Side-chain swaps in a minibinder for a formyl transferase domain protein

The target is the formyl transferase N-terminal domain-containing protein from Rhodobacterales.

Target sequence: MSKNEPFRVAVIGCSWLAAEVLRRLAGEGYALALLTEPEDKAAKAAAEALGIPCAVKPRRLPLLSADLPWRPDLVVSVHSFRIVPPWFIEWSRLGAIGYHPSLLPEYKGRHAIRDCLADGRRITGGSVYWLSAEIDGGPVVAADGRRLRRAVQVLPGESALQLWRRALAPLGARLILTAVKANSCNERLTPL

Starting binder sequence: LETPDTKEQLEEFIEEAKEELRELSKEIRQTPKGSEEQKALIQSFQNAMEAYQFLMEVYDAKN

Predicted starting complex, target first:
């Protein structure tokens, strides 16, 4: 019940990226929970293998605090098409972060990778950002005064799926881990 | 080939790419040689290096 209680991270998301985020956060001393969709297999399997509590909720149904086993210190929304409503963000002690496959503020929309490729861009990237009640989302997350946003090159002839698998998804897992560590460390290192 | 970025935006991306390369270099040195974790970090380093080199090419072309 004291300062020795683990930092609580709730992952809301699906597929390889959510699974990889769980795997990377496991063993870091965090309390973890997963909320995913009925159709997901990868994140469920990772949570089961790691002994992480898993809730399943159809995307169309709103998120409620009862969907998690506890109040999170931080929510991580990755590879999720679910709306995380403002009251859920505000209920989380530090709020919620997400991963967007663009160099924010470029290509803010839900088709960022496709739109980048359609424009013939040779450079793109990924950004971790704070979820917000605002329509356009919140700012890029900073760790030690540095934005968690990194560029990747688009290779000649590369499809959106190839770019995602080669670079954007692995980058997302790295940046999310950095963001979670930075926010849990600030809680322990911040003076009164 | 489209490059709508301003020179100022490119400078920011270049600095972020340099930081990523420094971070990855440090992590690679601290990870067991030949491990799966190190192999993934080396791939990430290659991705970051390619991005850095391309950003520099675009930036230099804006002189």
């Amino acid at each position: 019940m004291s300062k020795n209680e683990p930092f609580r991270v709730a992952v809301i998301g699906c597929s390889w990226l959510a699974a990889e985020v769980l795997r990377r956060l496991a063993g870091e001393g965090y309390a973890l929970a997963l909320l995913t969709e009925p159709e997901d297999k990868a994140a469920k399997a990772a949570a089961e293998a790691l002994g992480i509590p898993c809730a399943v909720k159809p995307r169309r149904l709103p998120l409620l605090s009862a969907d998690l086993p506890w109040r999170p210190d931080l929510v991580v929304s990755v590879h999720s098409f679910r709306i995380v409503p403002p009251w859920f963000i505000e209920w989380s002690r530090l709020g919620a972060i997400g991963y967007h496959p663009s160099l924010l503020p470029e290509y803010k929309g839900r088709h960022a990778i496709r739109d980048c490729l359609a424009d013939g861009r040779r450079i793109t990237g990924g950004s971790v950002y704070w979820l917000s009640a605002e329509i356009d989302g919140g700012p890029v997350v900073a760790a030690d005064g540095r934005r968690l946003r990194r560029a990747v090159q688009v290779l000649p002839g590369e499809s959106a799926l190839q770019l995602w698998r080669r670079a954007l998804a692995p980058l997302g897992a790295r940046l999310i881990l950095t963001a979670v560590k930075a926010n849990s460390c600030n809680e322990r290192l911040t003076p009164l | 080939l489209e490059t709508p970025d301003t020179k100022e935006q490119l400078e920011e991306f270049i600095e972020e790419a340099k930081e990523e390369l420094r971070e990855l270099s440090k992590e690679i040195r601290q990870t067991p040689k030949g491990s799966e974790e190190q192999k993934a970090l080396i791939q990430s380093f290659q991705n970051a290096m390619e991005a850095y080199q391309f950003l520099m090419e675009v930036y230099d072309a804006k002189n």

All structures and outcomes here are computed predictions, and none has been checked by experiment.

1. If you tried phenylalanine 54 to leucine in the binder, what outcome for binding would you anticipate? Prediction: Essentially no change. The swap trades an aromatic ring in helix 2 for a smaller aliphatic group. Neither version can be placed reliably on the target, so contacts cannot explain the result. The starting design stays.

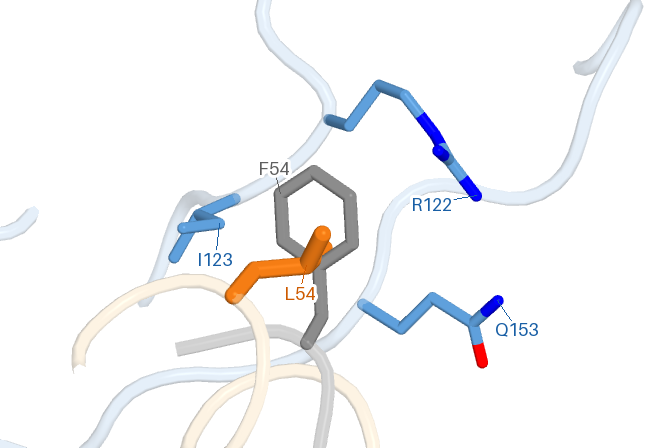
Phenylalanine 54 to leucine, with the old side chain in gray, the new in orange, and target Arg122, Ile123 and Gln153 in blue. Dashes in these pictures mark polar contacts in a single prediction; a bond that most other predictions lack is treated as absent in the text.

2. Is glutamate 50 to glutamine a gain or a loss for binding, in your view? Prediction: Seemingly a large gain. The binder now takes a well-defined position, with Gln50 in helix 2 just grazing target Gln153, Leu155 and Arg166. Glutamine keeps the size of glutamate without the charge, so it may be easier to shield from water, though such light contacts leave the cause uncertain. This becomes the best design so far.

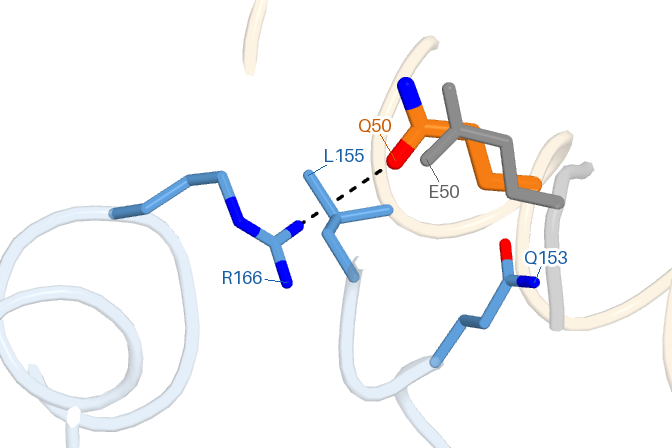
Glutamate 50 to glutamine, with target Gln153, Leu155 and Arg166.

3. Is a candidate with glutamate 20 to lysine and phenylalanine 54 to isoleucine an improvement over the best design so far? Prediction: No, a large step backward. In helix 1, Glu20 formed salt bridges with target Arg150 and Arg174, while Phe54 lay against target Arg122, Ile123 and Gln153. The candidate has no dependable placement. Lysine would plausibly repel the arginines, but its effect cannot be separated from that of isoleucine.

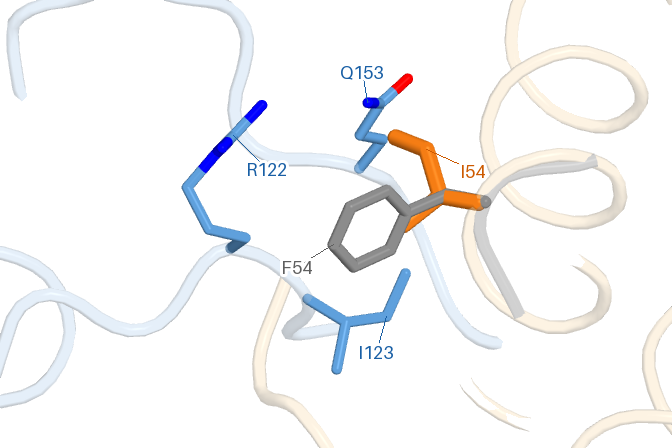
Phenylalanine 54 to isoleucine, overlaid on the earlier pose, with target Arg122, Ile123 and Gln153.

4. How do alanine 17 to asparagine and valine 58 to methionine affect affinity for the target? Prediction: Modelled affinity increases. Neither original residue kept a steady contact. Asn17 in helix 1 now rests against target Ala151 and hydrogen bonds to its backbone, while Met58 in helix 2 brushes target Ile123. The longer side chains appear to close gaps, and either or both could be responsible. Both swaps are carried forward.

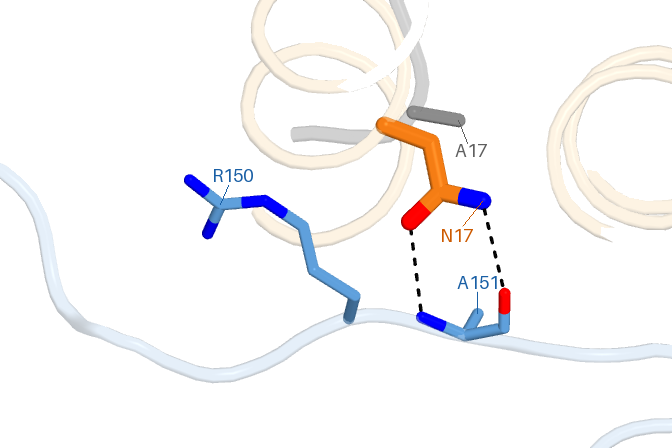
Alanine 17 to asparagine, with target Arg150 and Ala151.

5. Would serine 44 to alanine make the binder better? Prediction: Probably not; it looks unchanged. Either residue at this helix 2 position only skims target Arg174, suggesting that the hydroxyl adds little. Binder Asn47 also stops packing against target Ala167, at no evident cost. Ser44 stays.

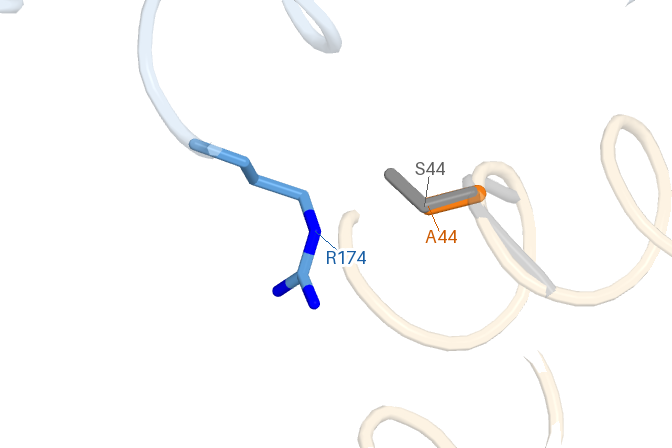
Serine 44 to alanine, with target Arg174.

6. What would you anticipate for binding if you tried glutamate 16 to arginine? Prediction: A steep decline. Glu16 in helix 1 made a salt bridge with target Arg149 and a backbone hydrogen bond to target Arg150. With Arg16, no reliable binding arrangement emerges, probably because a positive charge now faces an already positive strand. The swap is dropped.

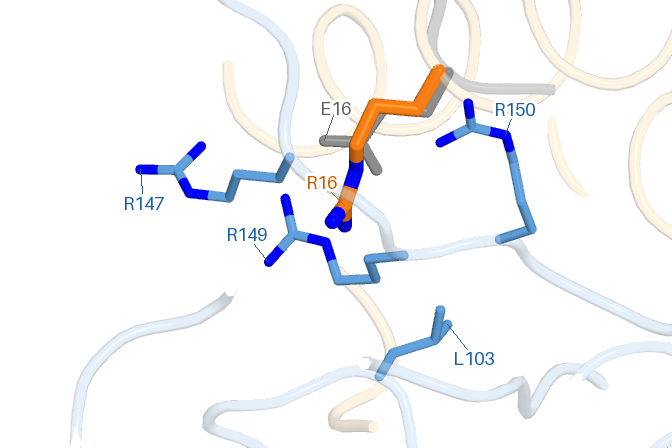
Glutamate 16 to arginine, overlaid on the earlier pose, with target Leu103, Arg147, Arg149 and Arg150.

7. With Gln50, Asn17 and Met58 in the binder, would you call phenylalanine 54 to leucine a gain or a loss? Prediction: Seemingly a gain. Leu54 packs against target Arg122, Ile123 and Gln153, just as the ring did, so the smaller hydrophobic group may simply fit better. The same swap made no difference in candidate 1, which suggests that such refinements count only once the binder is well seated. Leu54 is kept.

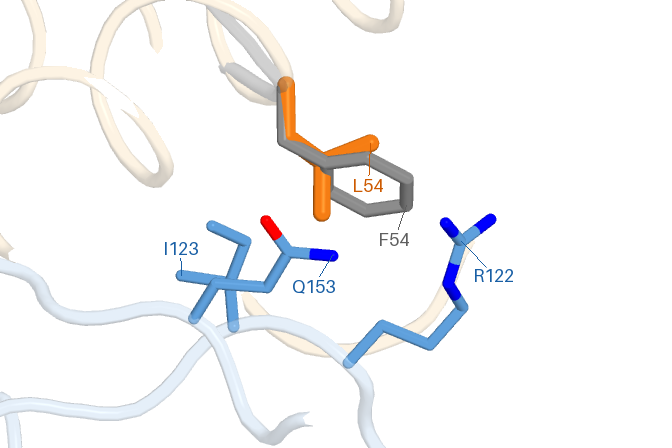
Phenylalanine 54 to leucine, with target Arg122, Ile123 and Gln153.

8. Do glutamate 2 to tryptophan and threonine 3 to tyrosine improve on the best design so far? Prediction: No, they are a step backward. In the binder's N-terminal loop, Glu2 made a backbone hydrogen bond to target Arg121. Trp2 instead leans on target Glu106, as binder Pro4 now does, and Tyr3 retains threonine's packing against target Arg121. The added packing may not repay the lost bond, though neither swap can be blamed alone.

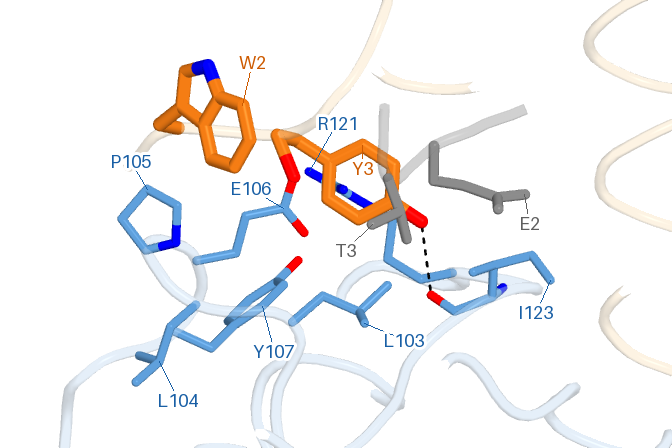
Glutamate 2 to tryptophan and threonine 3 to tyrosine, with the old binder overlaid on the new pose and target residues including Glu106 and Arg121.

9. What effect do leucine 1 to methionine and leucine 24 to tyrosine have on affinity? Prediction: Computed affinity falls sharply. The binder's first residue has no lasting contact in either form. In helix 1, Tyr24 lies against target Arg174 as leucine did. Binder Glu20 gains packing with that arginine, and binder Glu57 gains a salt bridge with target Arg122. These contacts do not explain the loss, although the bulkier tyrosine might fit poorly.

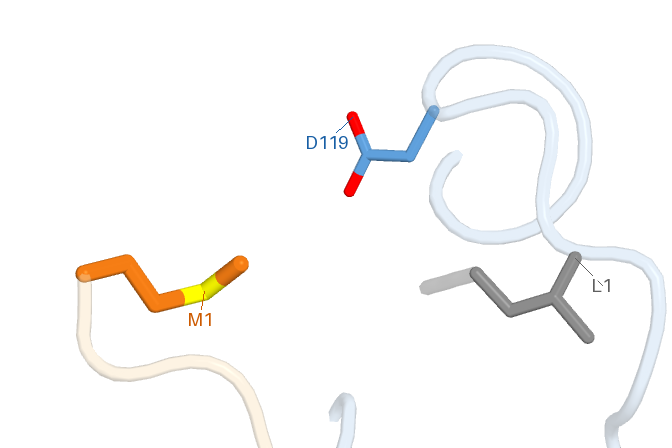
Leucine 1 to methionine, with the old binder overlaid on the new pose and target Asp119 shown.

10. Would alanine 51 to tryptophan make the binder better? Prediction: Probably not; it looks much worse. Ala51 in helix 2 nestled against Ala151 and Val152 of a target strand, and the candidate can no longer be docked with confidence. A space that suits a methyl group likely has no room for an indole ring.

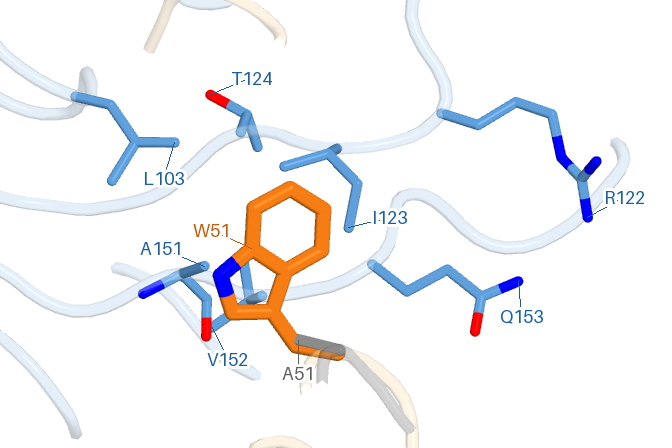
Alanine 51 to tryptophan, overlaid on the earlier pose, with target residues including Ile123, Ala151 and Val152.

11. If you tried glutamate 19 to aspartate with glutamate 27 to lysine, what would you expect for binding? Prediction: A large decline. Both sit in helix 1. Asp19 preserves the packing and salt bridge with target Arg146, whereas Lys27 gives up the salt bridge with target Arg174 and finds no steady partner. Binder Ser44 gains a hydrogen bond to that arginine. The charge reversal is the likelier cause, but it is not tested alone.

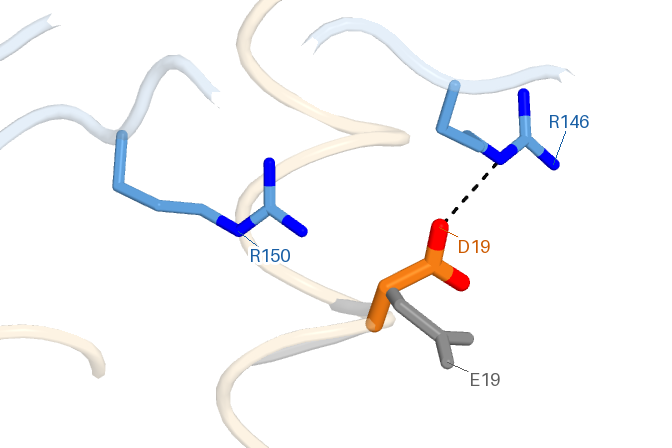
Glutamate 19 to aspartate, with target Arg146 and Arg150.

12. Now that the binder carries Leu54, is glutamate 16 to arginine a gain or a loss? Prediction: Seemingly a heavy loss. Here Glu16 paired with both Arg147 and Arg149 of the target, besides its backbone hydrogen bond to target Arg150. As in candidate 6, arginine leaves the binder without a convincing placement, consistent with repulsion by this basic patch.

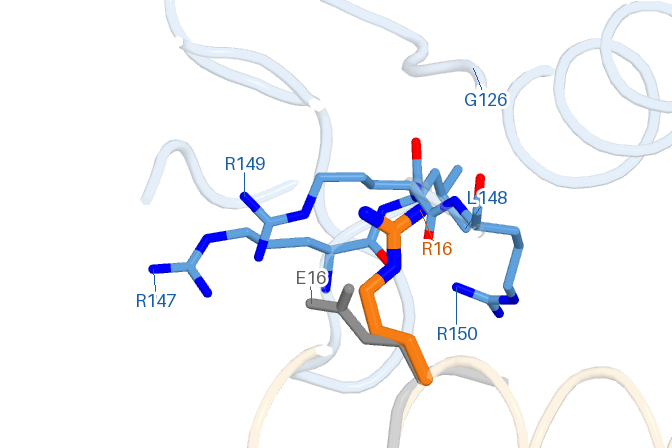
Glutamate 16 to arginine, overlaid on the earlier pose, with target residues including Arg147, Arg149 and Arg150.

13. Is threonine 3 to asparagine an improvement over the best design so far? Prediction: Yes, an improvement. Thr3 packed against target Arg121. Asn3 holds no steady contact, but neighboring Pro4 now settles against that arginine. The benefit may be indirect, since asparagine tolerates backbone shapes that the branched threonine disfavors and could let the loop rearrange. Asn3 is carried forward.

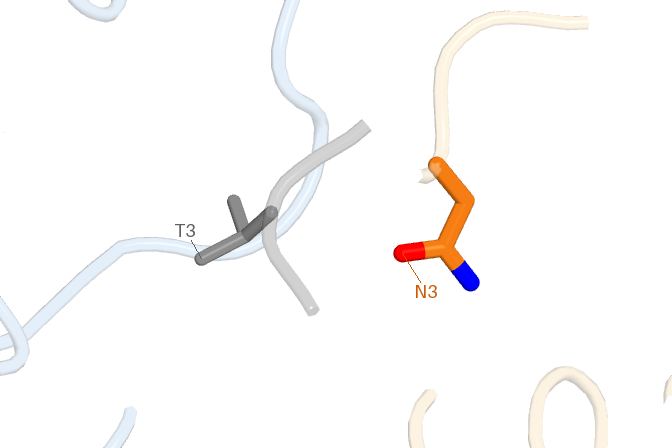
Threonine 3 to asparagine, with the old binder overlaid on the new pose and no target residue near enough to show.

14. How does proline 4 to isoleucine affect affinity? Prediction: Expected affinity decreases. Ile4 exchanges proline's contact with target Arg121 for packing against target Ile123 and a backbone hydrogen bond to target Glu106. Binder Asn47 gains contact with target Ala167, and binder Asp5 escapes the like charge of Glu106. However, salt bridges from binder Asp5 to target Arg121 and from binder Glu16 to target Arg147 disappear. Proline's rigidity may help hold those pairs in position.

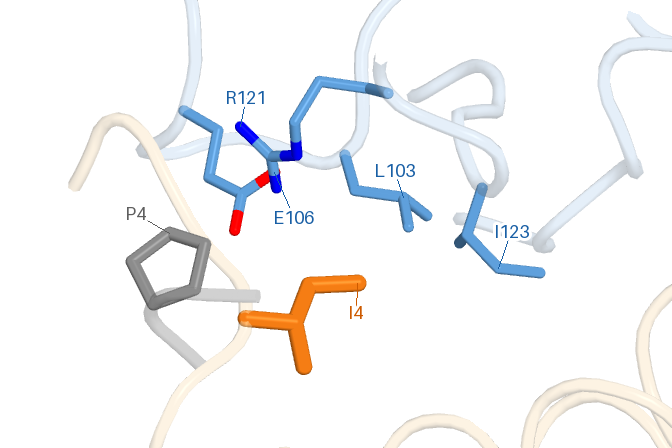
Proline 4 to isoleucine, with the old binder overlaid on the new pose and target Leu103, Glu106, Arg121 and Ile123 shown.

15. Would proline 4 to tyrosine with glutamate 27 to serine make the binder better? Prediction: Probably not; it looks far worse. Tyr4 leaves target Arg121 and only grazes target Glu106, while the short, neutral Ser27 cannot keep the salt bridge with target Arg174. Binder Asp5 and Glu16 undergo the same changes as in candidate 14. Lost charge pairing is a plausible cause, and both swaps may contribute.

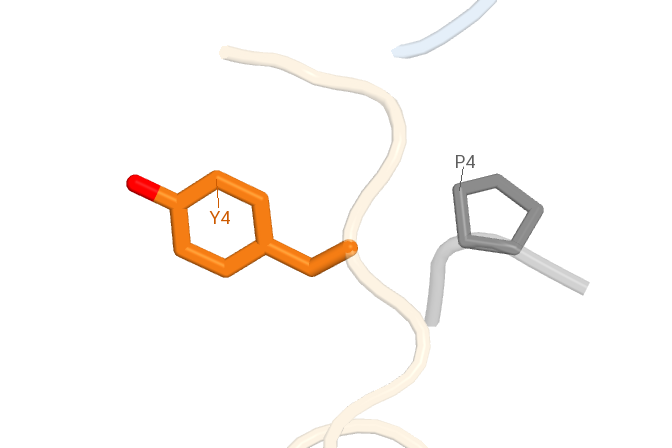
Proline 4 to tyrosine, with the old binder overlaid on the new pose and no target residue near enough to show.

16. What would you anticipate for binding on returning asparagine 17 to alanine? Prediction: A large decline. Alanine loses both the packing and the hydrogen bond with target Ala151. Binder Pro4 also parts from target Arg121, and binder Glu16 from target Arg147, while a new salt bridge from binder Glu23 to target Arg150 fails to compensate. This isolates one swap from candidate 4 and suggests that the amide anchors helix 1 to the target strand.

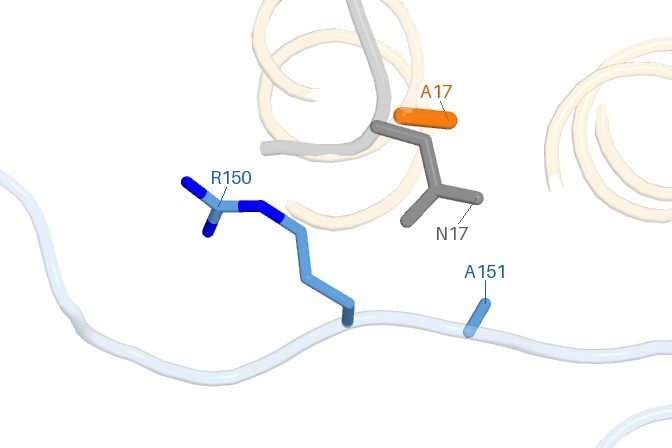
Asparagine 17 to alanine, with target Arg150 and Ala151.

17. Is arginine 22 to proline with leucine 55 to arginine a gain or a loss, in your view? Prediction: Seemingly a severe loss. Arg22 sat near the like charge of target Arg146, and Leu55 in helix 2 rested on target Ile123. The candidate has no trustworthy docked position. Any relief from repulsion is probably outweighed by proline disrupting helix 1, by arginine bringing charge to a hydrophobic contact, or by both.

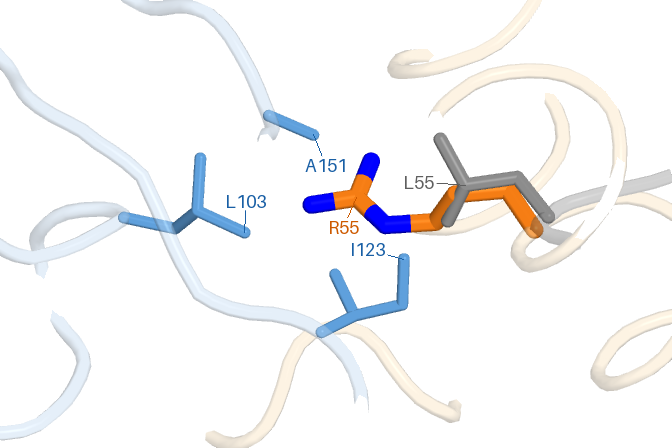
Leucine 55 to arginine, overlaid on the earlier pose, with target Leu103, Ile123 and Ala151.

18. Does leucine 54 to tryptophan improve on the best design so far? Prediction: No, it is a long step backward. Trp54 still meets target Arg122 and Ile123 but loses target Gln153. Binder Asn47 gains packing against target Val152, while binder Pro4, Glu16 and Met58 lose their contacts with target Arg121, Arg147 and Ile123, respectively. The large ring may shift the binder, in keeping with leucine outperforming phenylalanine in candidate 7.

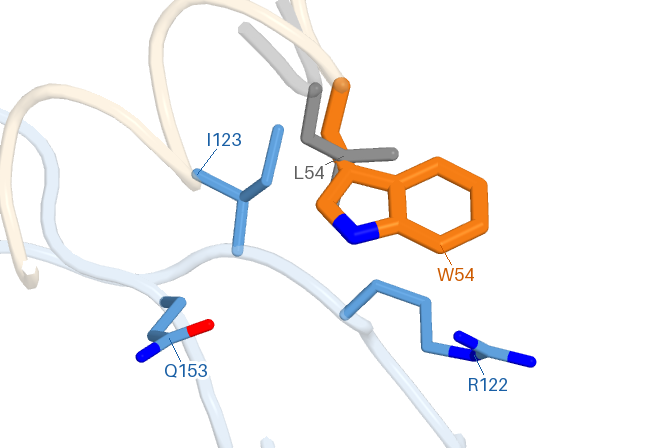
Leucine 54 to tryptophan, with target Arg122, Ile123 and Gln153.

The best design overall is candidate 13, predicted to bind far better than the start. It carries threonine 3 to asparagine, alanine 17 to asparagine, glutamate 50 to glutamine, phenylalanine 54 to leucine and valine 58 to methionine.

Final binder sequence: LENPDTKEQLEEFIEENKEELRELSKEIRQTPKGSEEQKALIQSFQNAMQAYQLLMEMYDAKN

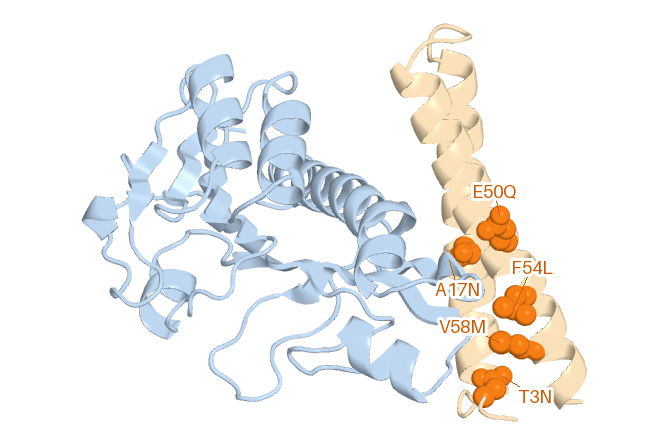
The final complex, with the target in pale blue, the binder in pale orange, and side chains that differ from the start as orange spheres.

Against this arginine-rich site, the predictions favor an acidic face on helix 1. Binder Glu12 and Glu16 pair with target Arg147 and Arg149, Glu19 with target Arg146, Glu20 with target Arg150 and Arg174, and Glu27 with target Arg174. They also favor asparagine at position 17 to bond with the backbone of target Ala151. Binder Phe13 adds packing against target Leu103 and Arg149, and Leu24 against target Arg174.

On helix 2, they favor neutral glutamine at 50, a small alanine at 51, and leucines at 54 and 55 against target Ile123. Binder Met58 joins that patch and Asn47 hydrogen bonds to target Arg166, though neither is tested alone. In the binder's loop, they favor Asn3 followed by Pro4, which engages target Arg121 alongside Asp5.

The predictions argue against positive charge at position 16, tryptophan at 51 or 54, and replacing Pro4 or Asn17. Paired swaps also cast doubt, less conclusively, on losing the acids at 20 and 27, aromatics at 2, 3 and 24, proline at 22 and arginine at 55.